# Designing a nanobody against a DUF934 domain-containing protein

The target, a DUF934 domain-containing protein from Paracoccaceae: MPTLRDINGILEDAWTRLDEGADAPAGPAIYPFPGDVAGNDPALIGIHVSNDVDPEAVVPMFERVSLISVAFPAFTDGRGFSIARRLRALGYTGRLRAAGPVIADQFRYLLECGFDEVEVPDALAARQPQEQWARAADEVTLSYQRGYAGRSNILEARRAARDV

The starting nanobody, numbered sequentially along its chain: QVQLQESGGGLVQAGGSLRLSCAASGSTSIFIWMDWDRQAPGKQRELVATIDSDGFTTYADSVKGRFTISRDNAKNTVYLQMNSLKPEDTAVYYCNAFESISPGGMEKYWGQGTQVTVSS

Predicted complex (target, then binder):
Amino acid sequence: MPTLRDINGILEDAWTRLDEGADAPAGPAIYPFPGDVAGNDPALIGIHVSNDVDPEAVVPMFERVSLISVAFPAFTDGRGFSIARRLRALGYTGRLRAAGPVIADQFRYLLECGFDEVEVPDALAARQPQEQWARAADEVTLSYQRGYAGRSNILEARRAARDV
Amino acid sequence: QVQLQESGGGLVQAGGSLRLSCAASGSTSIFIWMDWDRQAPGKQRELVATIDSDGFTTYADSVKGRFTISRDNAKNTVYLQMNSLKPEDTAVYYCNAFESISPGGMEKYWGQGTQVTVSS
């Protein structure tokens, strides 16, 4: 079972990832993209996109979803970083998840590209203690630049929360 | 060892143009993306323009329509054409590059910077 984490640590994952053709649950679900999604409440709808998706093809979903999950088939595959940057540049402001065998050393780059959270297979997550992930998050040394990752990513939200 | 070297900065009057170059050495791979950032005195570093390996470009709102990023993959070089320069564009401009390499992960490389000064 995968481990979900953001900059604050491990999260309980309320989302159910669906295989193609699976019945939609009552709660929040992540649908394969491209494909039909059930219902029209964005709070209950997420999509999972491949690391070779055309990000412009995802734009029509921006107002229909509250979560986009981007595939990382291997930690050496960097295409998901570029997908994230392009989705944010195209105006996506919802939650953005990296899903796959990423490693703690990549976490700062994932956050800088606009990801809010990572979903890592449990076997790999078990080999990377929370301190490694926390250290990587603290190594975000570039000032968050407006217009680079959008206003609603987790870094921007944390800065806004501190100002209140 | 990858190194990035910026060039083309200088002093220019408002309304003028400059072309920055950033040459990468020590790598034979195509970078996932290459960026120009800038930092004015007392301000945070900000993204100016980016170009990814597919040629997709993104610009800061403050430079859209005036700046154009391009790359020459054969030379491992990225360019920033800066037109209609304003005093507000005065900054040190840095290039950076991101590559997916080696079994250990990702690397981000930074150049040393080149000064651009726009006089009114």
């Amino acid at each position: 079972m995968p481990t979900l984490r953001d900059i604050n640590g491990i999260l309980e994952d309320a989302w159910t990832r669906l295989d193609e053709g699976a019945d939609a649950p009552a709660g929040p679900a992540i649908y394969p993209f491209p494909g039909d999604v059930a219902g029209n409440d964005p709070a209950l709808i997420g999509i999972h996109v491949s690391n070779d998706v055309d990000p412009e093809a995802v734009v029509p979903m921006f107002e229909r979803v509250s979560l986009i999950s981007v595939a990382f088939p291997a930690f050496t595959d960097g295409r998901g970083f570029s997908i994230a940057r392009r989705l944010r540049a195209l105006g996506y402001t919802g939650r953005l998840r990296a899903a796959g065998p990423v490693i703690a050393d990549q976490f700062r780059y994932l956050l800088e590209c606009g990801f809010d959270e990572v979903e890592v297979p449990d076997a790999l997550a078990a080999r990377q203690p929370q301190e490694q992930w926390a250290r990587a998050a603290d190594e975000v040394t570039l000032s968050y630049q407006r217009g680079y990752a959008g206003r609603s990513n987790i870094l921007e939200a944390r800065r806004a929360a501190r100002d209140v | 060892q990858v190194q990035l070297q910026e060039s083309g900065g200088g002093l220019v009057q408002a309304g003028g143009s400059l072309r920055l170059s950033c040459a990468a050495s020590g790598s034979t791979s195509i970078f996932i993306w290459m960026d120009w950032d800038r930092q004015a005195p007392g301000k945070q570093r900000e993204l100016v323009a980016t170009i990814d390996s597919d040629g997709f470009t993104t610009y800061a709102d403050s430079v859209k329509g005036r700046f154009t990023i391009s790359r020459d993959n054969a030379k491992n070089t990225v360019y920033l054409q800066m037109n209609s320069l304003k005093p507000e564009d005065t900054a040190v401009y840095y290039c950076n590059a991101f590559e997916s390499i080696s079994p250990g992960g990702m690397e981000k490389y930074w150049g040393q910077g080149t000064q651009v000064t726009v006089s009114s």

All structures and binding changes here are computed predictions, not experimental observations.

## Round 1: p.Asp35Gly, p.Phe56Ile, p.Pro103Phe

What happens when the starting design, the first template, takes one change in each binding loop (CDR)?

The trio is predicted to impair binding and is dropped. In the template, Asp35 forms a salt bridge with target Arg85, Phe56 rests against target Arg86, and Pro103 grazes target Phe75. The variant cannot be placed reliably. Losing the salt bridge may matter, but no change is tested alone here.

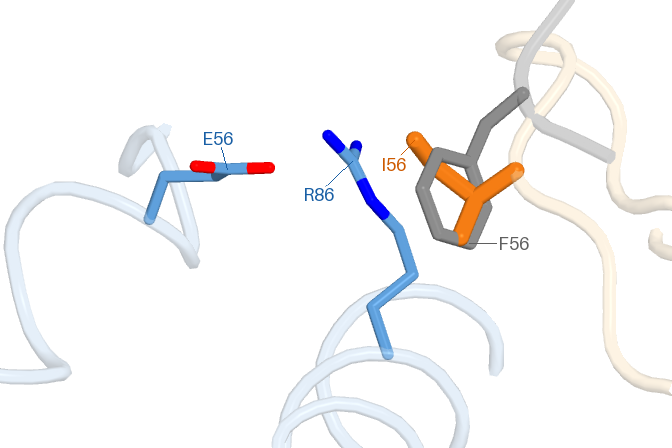
The p.Phe56Ile change near target Glu56 and Arg86, with the old side chain gray, the new one orange and target residues blue. The close-ups each come from a single predicted structure, whose polar contacts are dashed; a bond that most other predictions lack is treated as absent in the text.

## Round 2: p.Phe56Gly

How does the binder fare without this CDR2 side chain?

Glycine is predicted to impair binding, so the template stays. The ring that lay against target Arg86 is gone, and no dependable pose emerges. Lost packing could contribute, as could glycine's greater backbone flexibility.

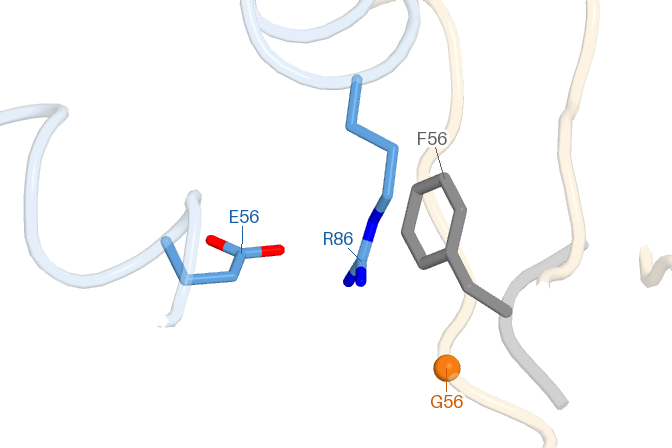
The p.Phe56Gly change beside target Glu56 and Arg86.

## Round 3: p.Asp52Asn, p.Asp54Ser, p.Phe98Leu

What follows from neutralizing two CDR2 acids and shrinking a CDR3 residue?

This combination is predicted to impair binding and is set aside. Both aspartates pair with target Arg86, Asp52 also hydrogen-bonds to target Ser82, and Phe98 contacts target Phe81 and Tyr109. The variant's position is uncertain. Leaving Arg86 without either charged partner is a plausible cause.

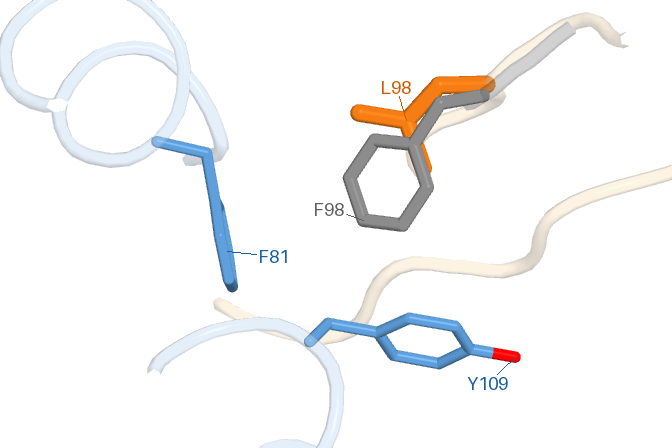
The p.Phe98Leu change, overlaid on the template's pose, with target Phe81 and Tyr109.

## Round 4: p.Thr50Tyr, p.Asp52Glu, p.Ser100Met

What do larger side chains do at two CDR2 positions and one in CDR3?

Together they are predicted to improve binding, and the variant becomes the template. Tyr50 packs against target Arg85, where threonine made a hydrogen bond. Glu52 keeps the bonds to target Ser82 and Arg86 and adds packing on that arginine. Met100 trades a hydrogen bond to the backbone of target Thr76 for packing on Thr76 and Gly78.

The binder shifts, with Ile32, Phe98 and Lys108 losing their packing on target Gly78, Phe81 and Tyr109, respectively. The new packing may outweigh these losses, though the credit belongs to the set.

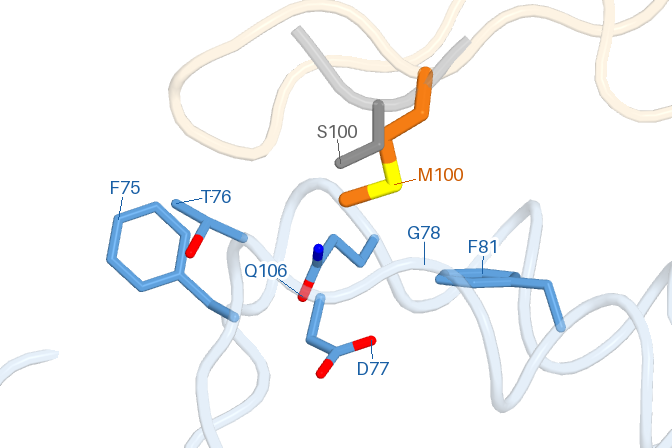
The p.Ser100Met change among target Phe75, Thr76, Asp77, Gly78, Phe81 and Gln106.

## Round 5: p.Trp33Phe

How does a smaller aromatic residue do in CDR1?

Phenylalanine is predicted to improve binding and joins the template. Tryptophan touches target Phe81, Arg85 and Cys113; its replacement touches Ser82, Arg85 and Cys113. Elsewhere, Phe98 loses its packing on target Tyr109, and Met106 on target Gln106. The contacts alone do not explain the gain, though a compact, nonpolar ring may fit between these helical residues more easily.

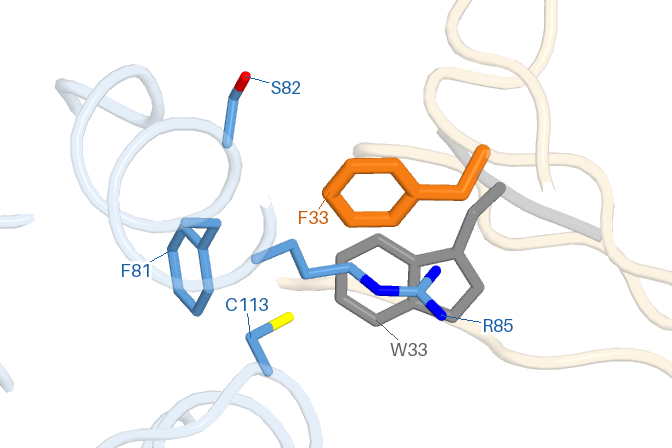
The p.Trp33Phe change with target Phe81, Ser82, Arg85 and Cys113.

## Round 6: p.Asp35Ala, p.Phe98Trp, p.Met100Leu

What comes of removing the CDR1 acid while exchanging two hydrophobic CDR3 residues?

These changes are predicted to impair binding severely and are discarded. In the template, Asp35 pairs with target Arg85, Phe98 brushes target Arg85 and Glu112, and Met100 now lies against target Phe81. No credible pose results. As in round 1, the salt bridge is a suspect, but the CDR3 changes could also fit poorly.

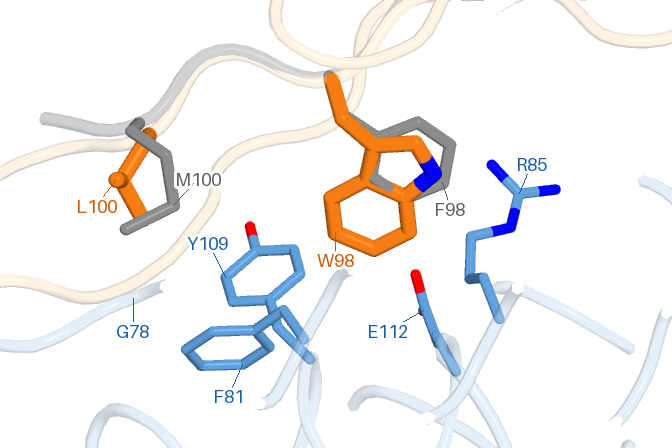
The p.Met100Leu and p.Phe98Trp changes, overlaid on the template's pose, near target Gly78, Phe81, Arg85, Tyr109 and Glu112.

## Round 7: p.Tyr50Ala

What is the effect of trimming this CDR2 residue to a methyl group?

Alanine is predicted to impair binding, and tyrosine stays. The template's Tyr50 packs on target Arg85 and hydrogen-bonds to its backbone, whereas alanine hardly reaches it. A broad ring probably suits arginine's long, flat-tipped side chain.

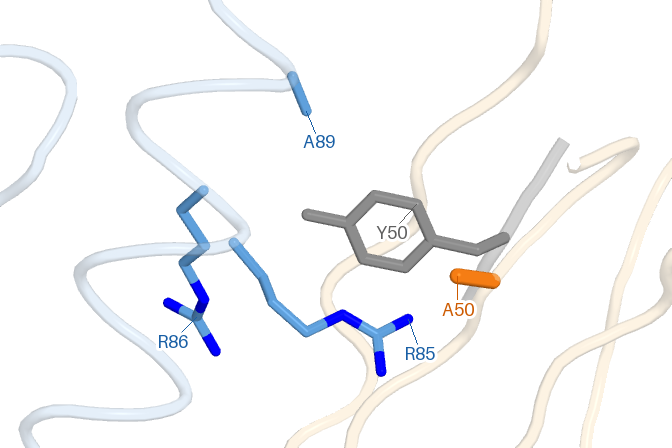
The p.Tyr50Ala change near target Arg85, Arg86 and Ala89.

## Round 8: p.Glu52Asp, p.Asp54Lys

What if one CDR2 acid is shortened and the other becomes a base?

The pair is predicted to impair binding sharply and is not kept. Both salt bridges to target Arg86 vanish. Asp52 only skims target Ser82, where glutamate made a hydrogen bond, and Lys54 finds no lasting contact. In the shifted pose, Phe98 and Met100 gain packing on target Tyr109 and Thr76, but Gly104 loses its backbone hydrogen bond to target Gln106. Since Asp52 pairs with Arg86 in the starting design, repulsion from lysine seems the likelier cause.

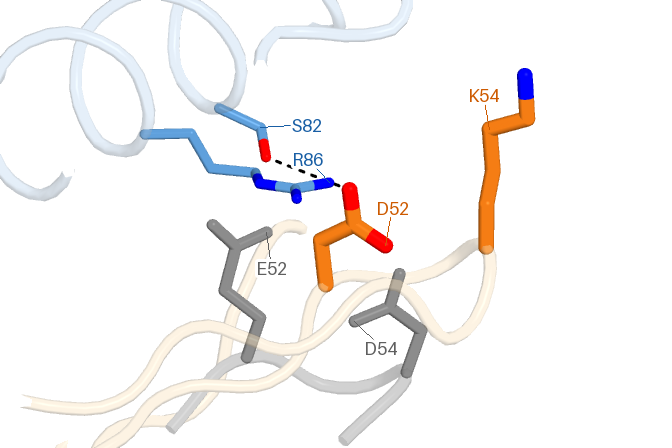
The p.Glu52Asp and p.Asp54Lys changes with target Ser82 and Arg86.

## Round 9: p.Asp54Lys, p.Phe56Met

How does the same lysine behave with Glu52 retained and a methionine nearby in CDR2?

Here the changes are predicted to impair binding greatly, leaving the template as it is. They replace an acid paired with target Arg86 and a ring resting on it, and the binder's placement becomes unreliable. Two poor results with Lys54 suggest that positive charge is unwelcome here, although neither isolates it.

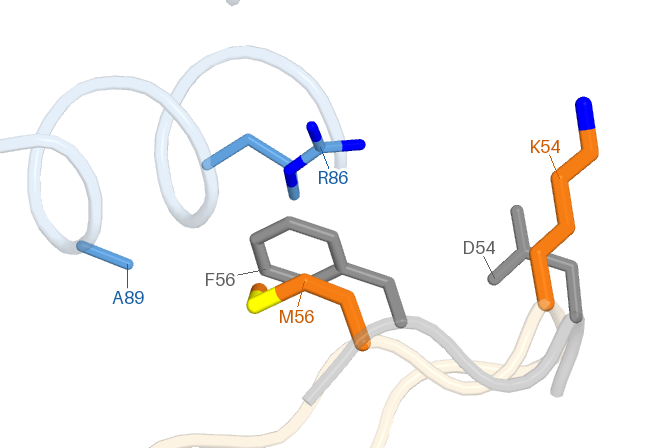
The p.Phe56Met and p.Asp54Lys changes near target Arg86 and Ala89.

## Round 10: p.Ile32Leu, p.Phe98Leu

What does leucine do at one CDR1 position and one CDR3 position?

The two leucines are predicted to improve binding and give the new template. Leu32 lightly touches target Gly78, where isoleucine had no stable contact. Leu98 packs on target Tyr109, whereas phenylalanine only brushed Arg85 and Glu112. The pose moves, restoring Lys108's packing on Tyr109. Binder Arg45 leaves target Tyr148, and hydrogen bonds from Tyr50 to target Arg85 and from Met106 to Tyr109 disappear.

Closer packing around Tyr109 may explain the gain. Leu98 also appears in round 3, which suggests that the trouble there lay in removing the acids, though the templates differ.

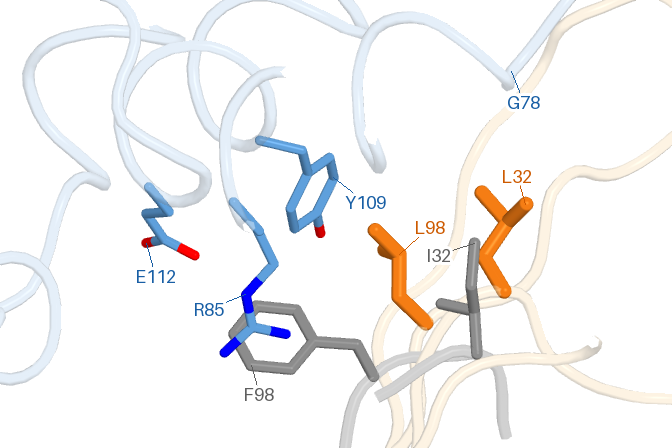
The p.Phe98Leu and p.Ile32Leu changes with target Gly78, Arg85, Tyr109 and Glu112.

## Round 11: p.Tyr50Gln, p.Glu52Tyr, p.Gly104Trp

What happens when two CDR2 residues change along with a CDR3 glycine?

This set is predicted to impair binding heavily and is rejected. It removes the ring on target Arg85 and the acid bonded to target Ser82 and Arg86. It also adds bulk at Gly104, whose backbone hydrogen-bonds to target Gln106. No trustworthy pose remains, and any of the three could be responsible.

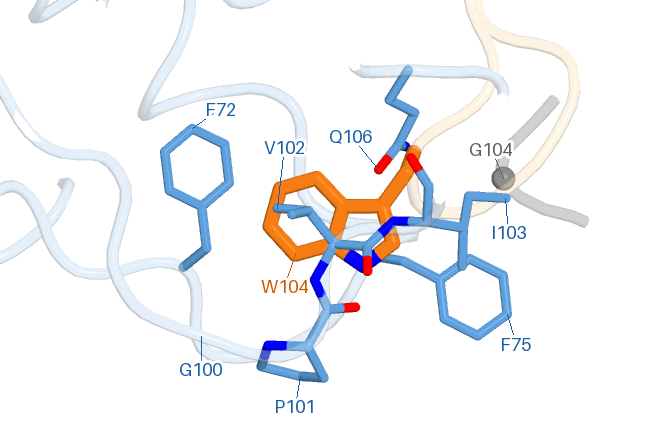
The p.Gly104Trp change, overlaid on the template's pose, near target Phe72, Phe75, Pro101, Ile103 and Gln106.

## Round 12: p.Leu32Phe

How does a ring compare with leucine at this CDR1 position?

Predicted binding is essentially unchanged, so Leu32 stays. Phenylalanine packs on target Gly78, which leucine only grazes, and a shift in pose returns binder Arg45 to target Tyr148. These extra contacts apparently add little.

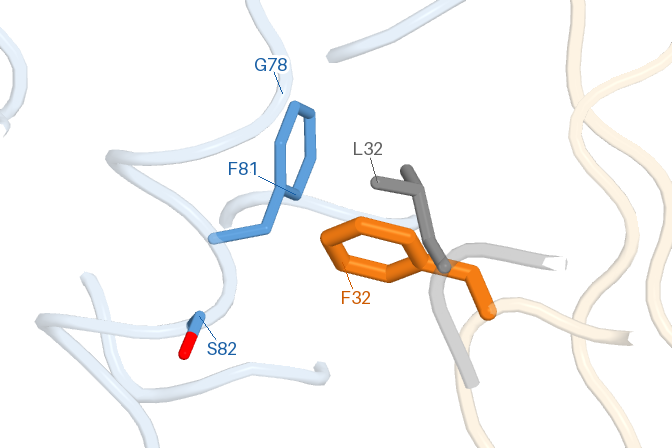
The p.Leu32Phe change near target Gly78, Phe81 and Ser82.

## Round 13: p.Phe33Asn, p.Met106Ser

What results from small polar residues at these CDR1 and CDR3 positions?

They are predicted to impair binding drastically and are not adopted. In this template, Phe33 contacts target Phe81, Ser82, Arg85 and Cys113, while Met106 spans target Phe81, Gln106 and Tyr109. The variant has no convincing pose, perhaps because neither replacement can cover this partly hydrophobic surface.

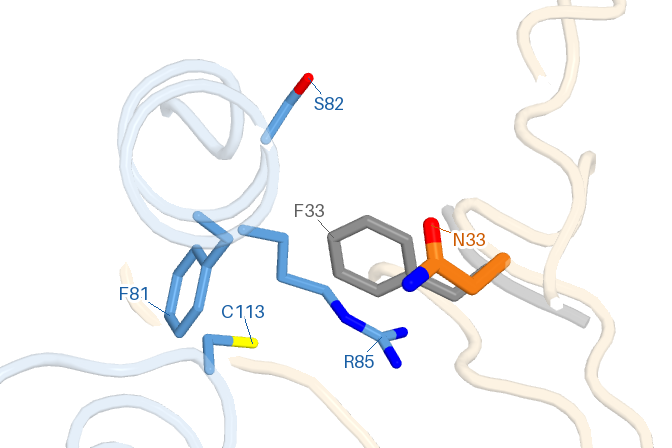
The p.Phe33Asn change, overlaid on the template's pose, with target Phe81, Ser82, Arg85 and Cys113.

## Round 14: p.Phe33Leu, p.Thr58Pro, p.Gly104Ser

How does the binder respond to leucine in CDR1, proline in CDR2 and serine in CDR3?

The combination is predicted to impair binding by a wide margin and is abandoned. Where it would sit is unclear. Leucine lacks the flat ring that contacts target Phe81 and Arg85. Thr58 scarcely touches target Ala89, but proline could distort the binder's backbone, and serine might disturb Gly104's bond to target Gln106. These possibilities cannot be separated.

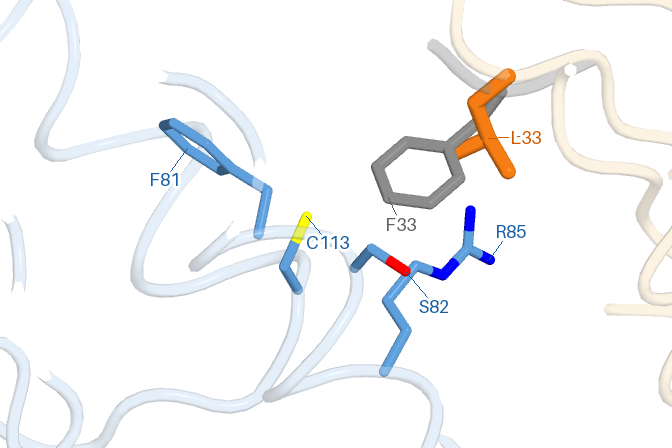
The p.Phe33Leu change, overlaid on the template's pose, with target Phe81, Ser82, Arg85 and Cys113.

## Round 15: p.Phe56Ala

What does alanine do in place of this CDR2 ring?

It makes little difference to predicted binding, and the template keeps Phe56. Contact with target Arg86 becomes faint, and Asp54 loses its salt bridge to that residue, so neither interaction seems essential here. Glycine's cost in round 2 may reflect its flexibility or the earlier template.

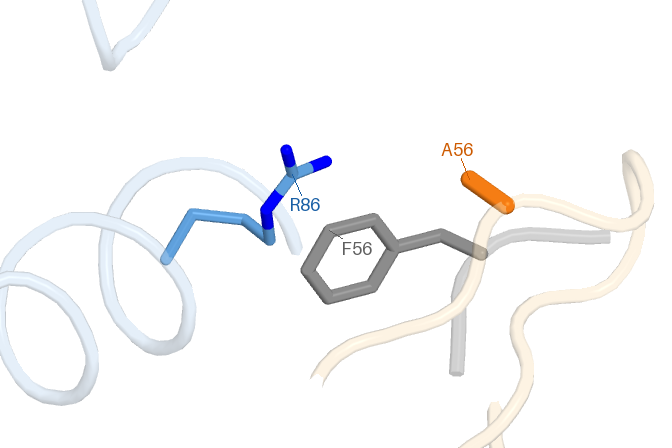
The p.Phe56Ala change beside target Arg86.

## Round 16: p.Tyr50Asp, p.Glu52Tyr

What if the acid and the ring trade places in CDR2?

The exchange is predicted to impair binding strongly and is not carried forward. Tyr50's packing on target Arg85 and Glu52's bonds to target Ser82 and Arg86 give way to an uncertain pose. Net charge is unchanged, so the placement of each group probably matters.

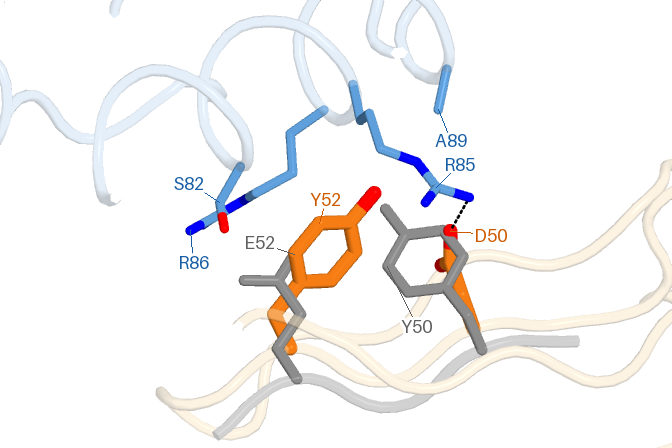
The p.Glu52Tyr and p.Tyr50Asp changes with target Ser82, Arg85, Arg86 and Ala89.

## Round 17: p.Phe33Tyr

What does adding a hydroxyl to this CDR1 ring do?

Alone, it is predicted to impair binding profoundly, and Phe33 remains. Phenylalanine nestles among target Phe81, Ser82, Arg85 and Cys113, but the tyrosine variant cannot be positioned with confidence. Since the larger tryptophan is accommodated in earlier designs, size alone is an unlikely explanation. A hydroxyl at the ring's tip may clash or be buried without a partner.

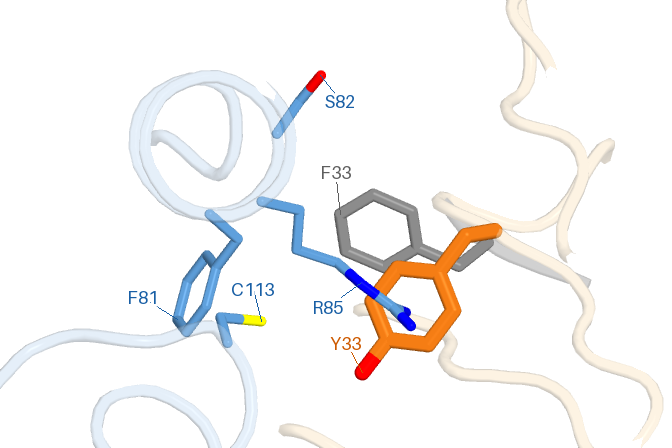
The p.Phe33Tyr change with target Phe81, Ser82, Arg85 and Cys113.

## Round 18: p.Tyr50Asn

How does a small amide compare with tyrosine in CDR2?

Asparagine is predicted to impair binding, so tyrosine is retained. Packing on target Arg85 fades to a light touch, and the pose shifts. As with alanine, the side chain seems too small to cover the arginine.

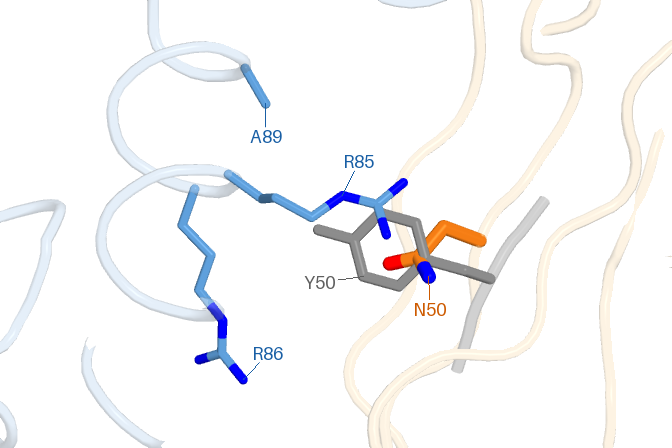
The p.Tyr50Asn change near target Arg85, Arg86 and Ala89.

## What this target wants from a binder

The best design is the template from round 10: QVQLQESGGGLVQAGGSLRLSCAASGSTSIFLFMDWDRQAPGKQRELVAYIESDGFTTYADSVKGRFTISRDNAKNTVYLQMNSLKPEDTAVYYCNALEMISPGGMEKYWGQGTQVTVSS

It carries p.Ile32Leu, p.Trp33Phe, p.Thr50Tyr, p.Asp52Glu, p.Phe98Leu and p.Ser100Met. It is predicted to bind far better than the starting design, with moderate confidence in the modelled interface.

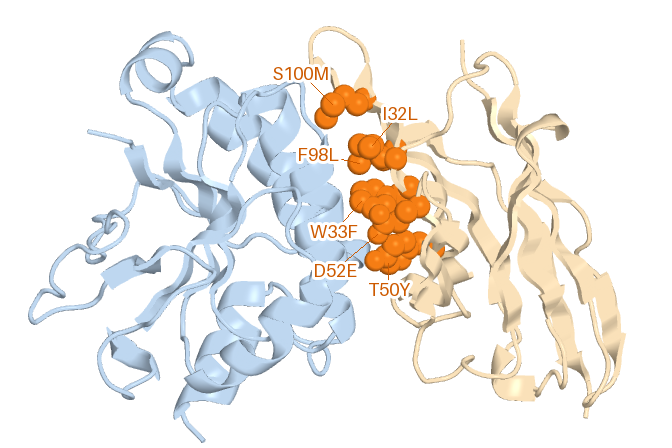
The final complex, with the target pale blue, the binder pale orange and side chains that differ from the start as orange spheres.

The predictions favor meeting target Arg85 and Arg86 with both acids and rings. Binder Asp35 and Tyr50 engage Arg85, while Glu52 pairs with Arg86 and hydrogen-bonds to target Ser82. Binder position 33 is especially selective, preferring phenylalanine to tryptophan or tyrosine against target Phe81, Arg85 and Cys113.

In CDR3, they favor nonaromatic hydrophobic residues, Leu98, Met100 and Met106, over the surface around target Phe81 and Tyr109. Binder Gly104 bonds to target Gln106, and Lys108 pairs with target Glu112. The evidence for these positions and for the acids comes from contacts and combined changes, so it is less direct.

There is some freedom at binder position 32, which accepts leucine or phenylalanine, and at 56, which accepts alanine. The predictions argue against small side chains at 50, tyrosine at 33 and glycine at 56, and more tentatively against removing the acids at 35 and 52, placing a positive charge at 54, or replacing Gly104.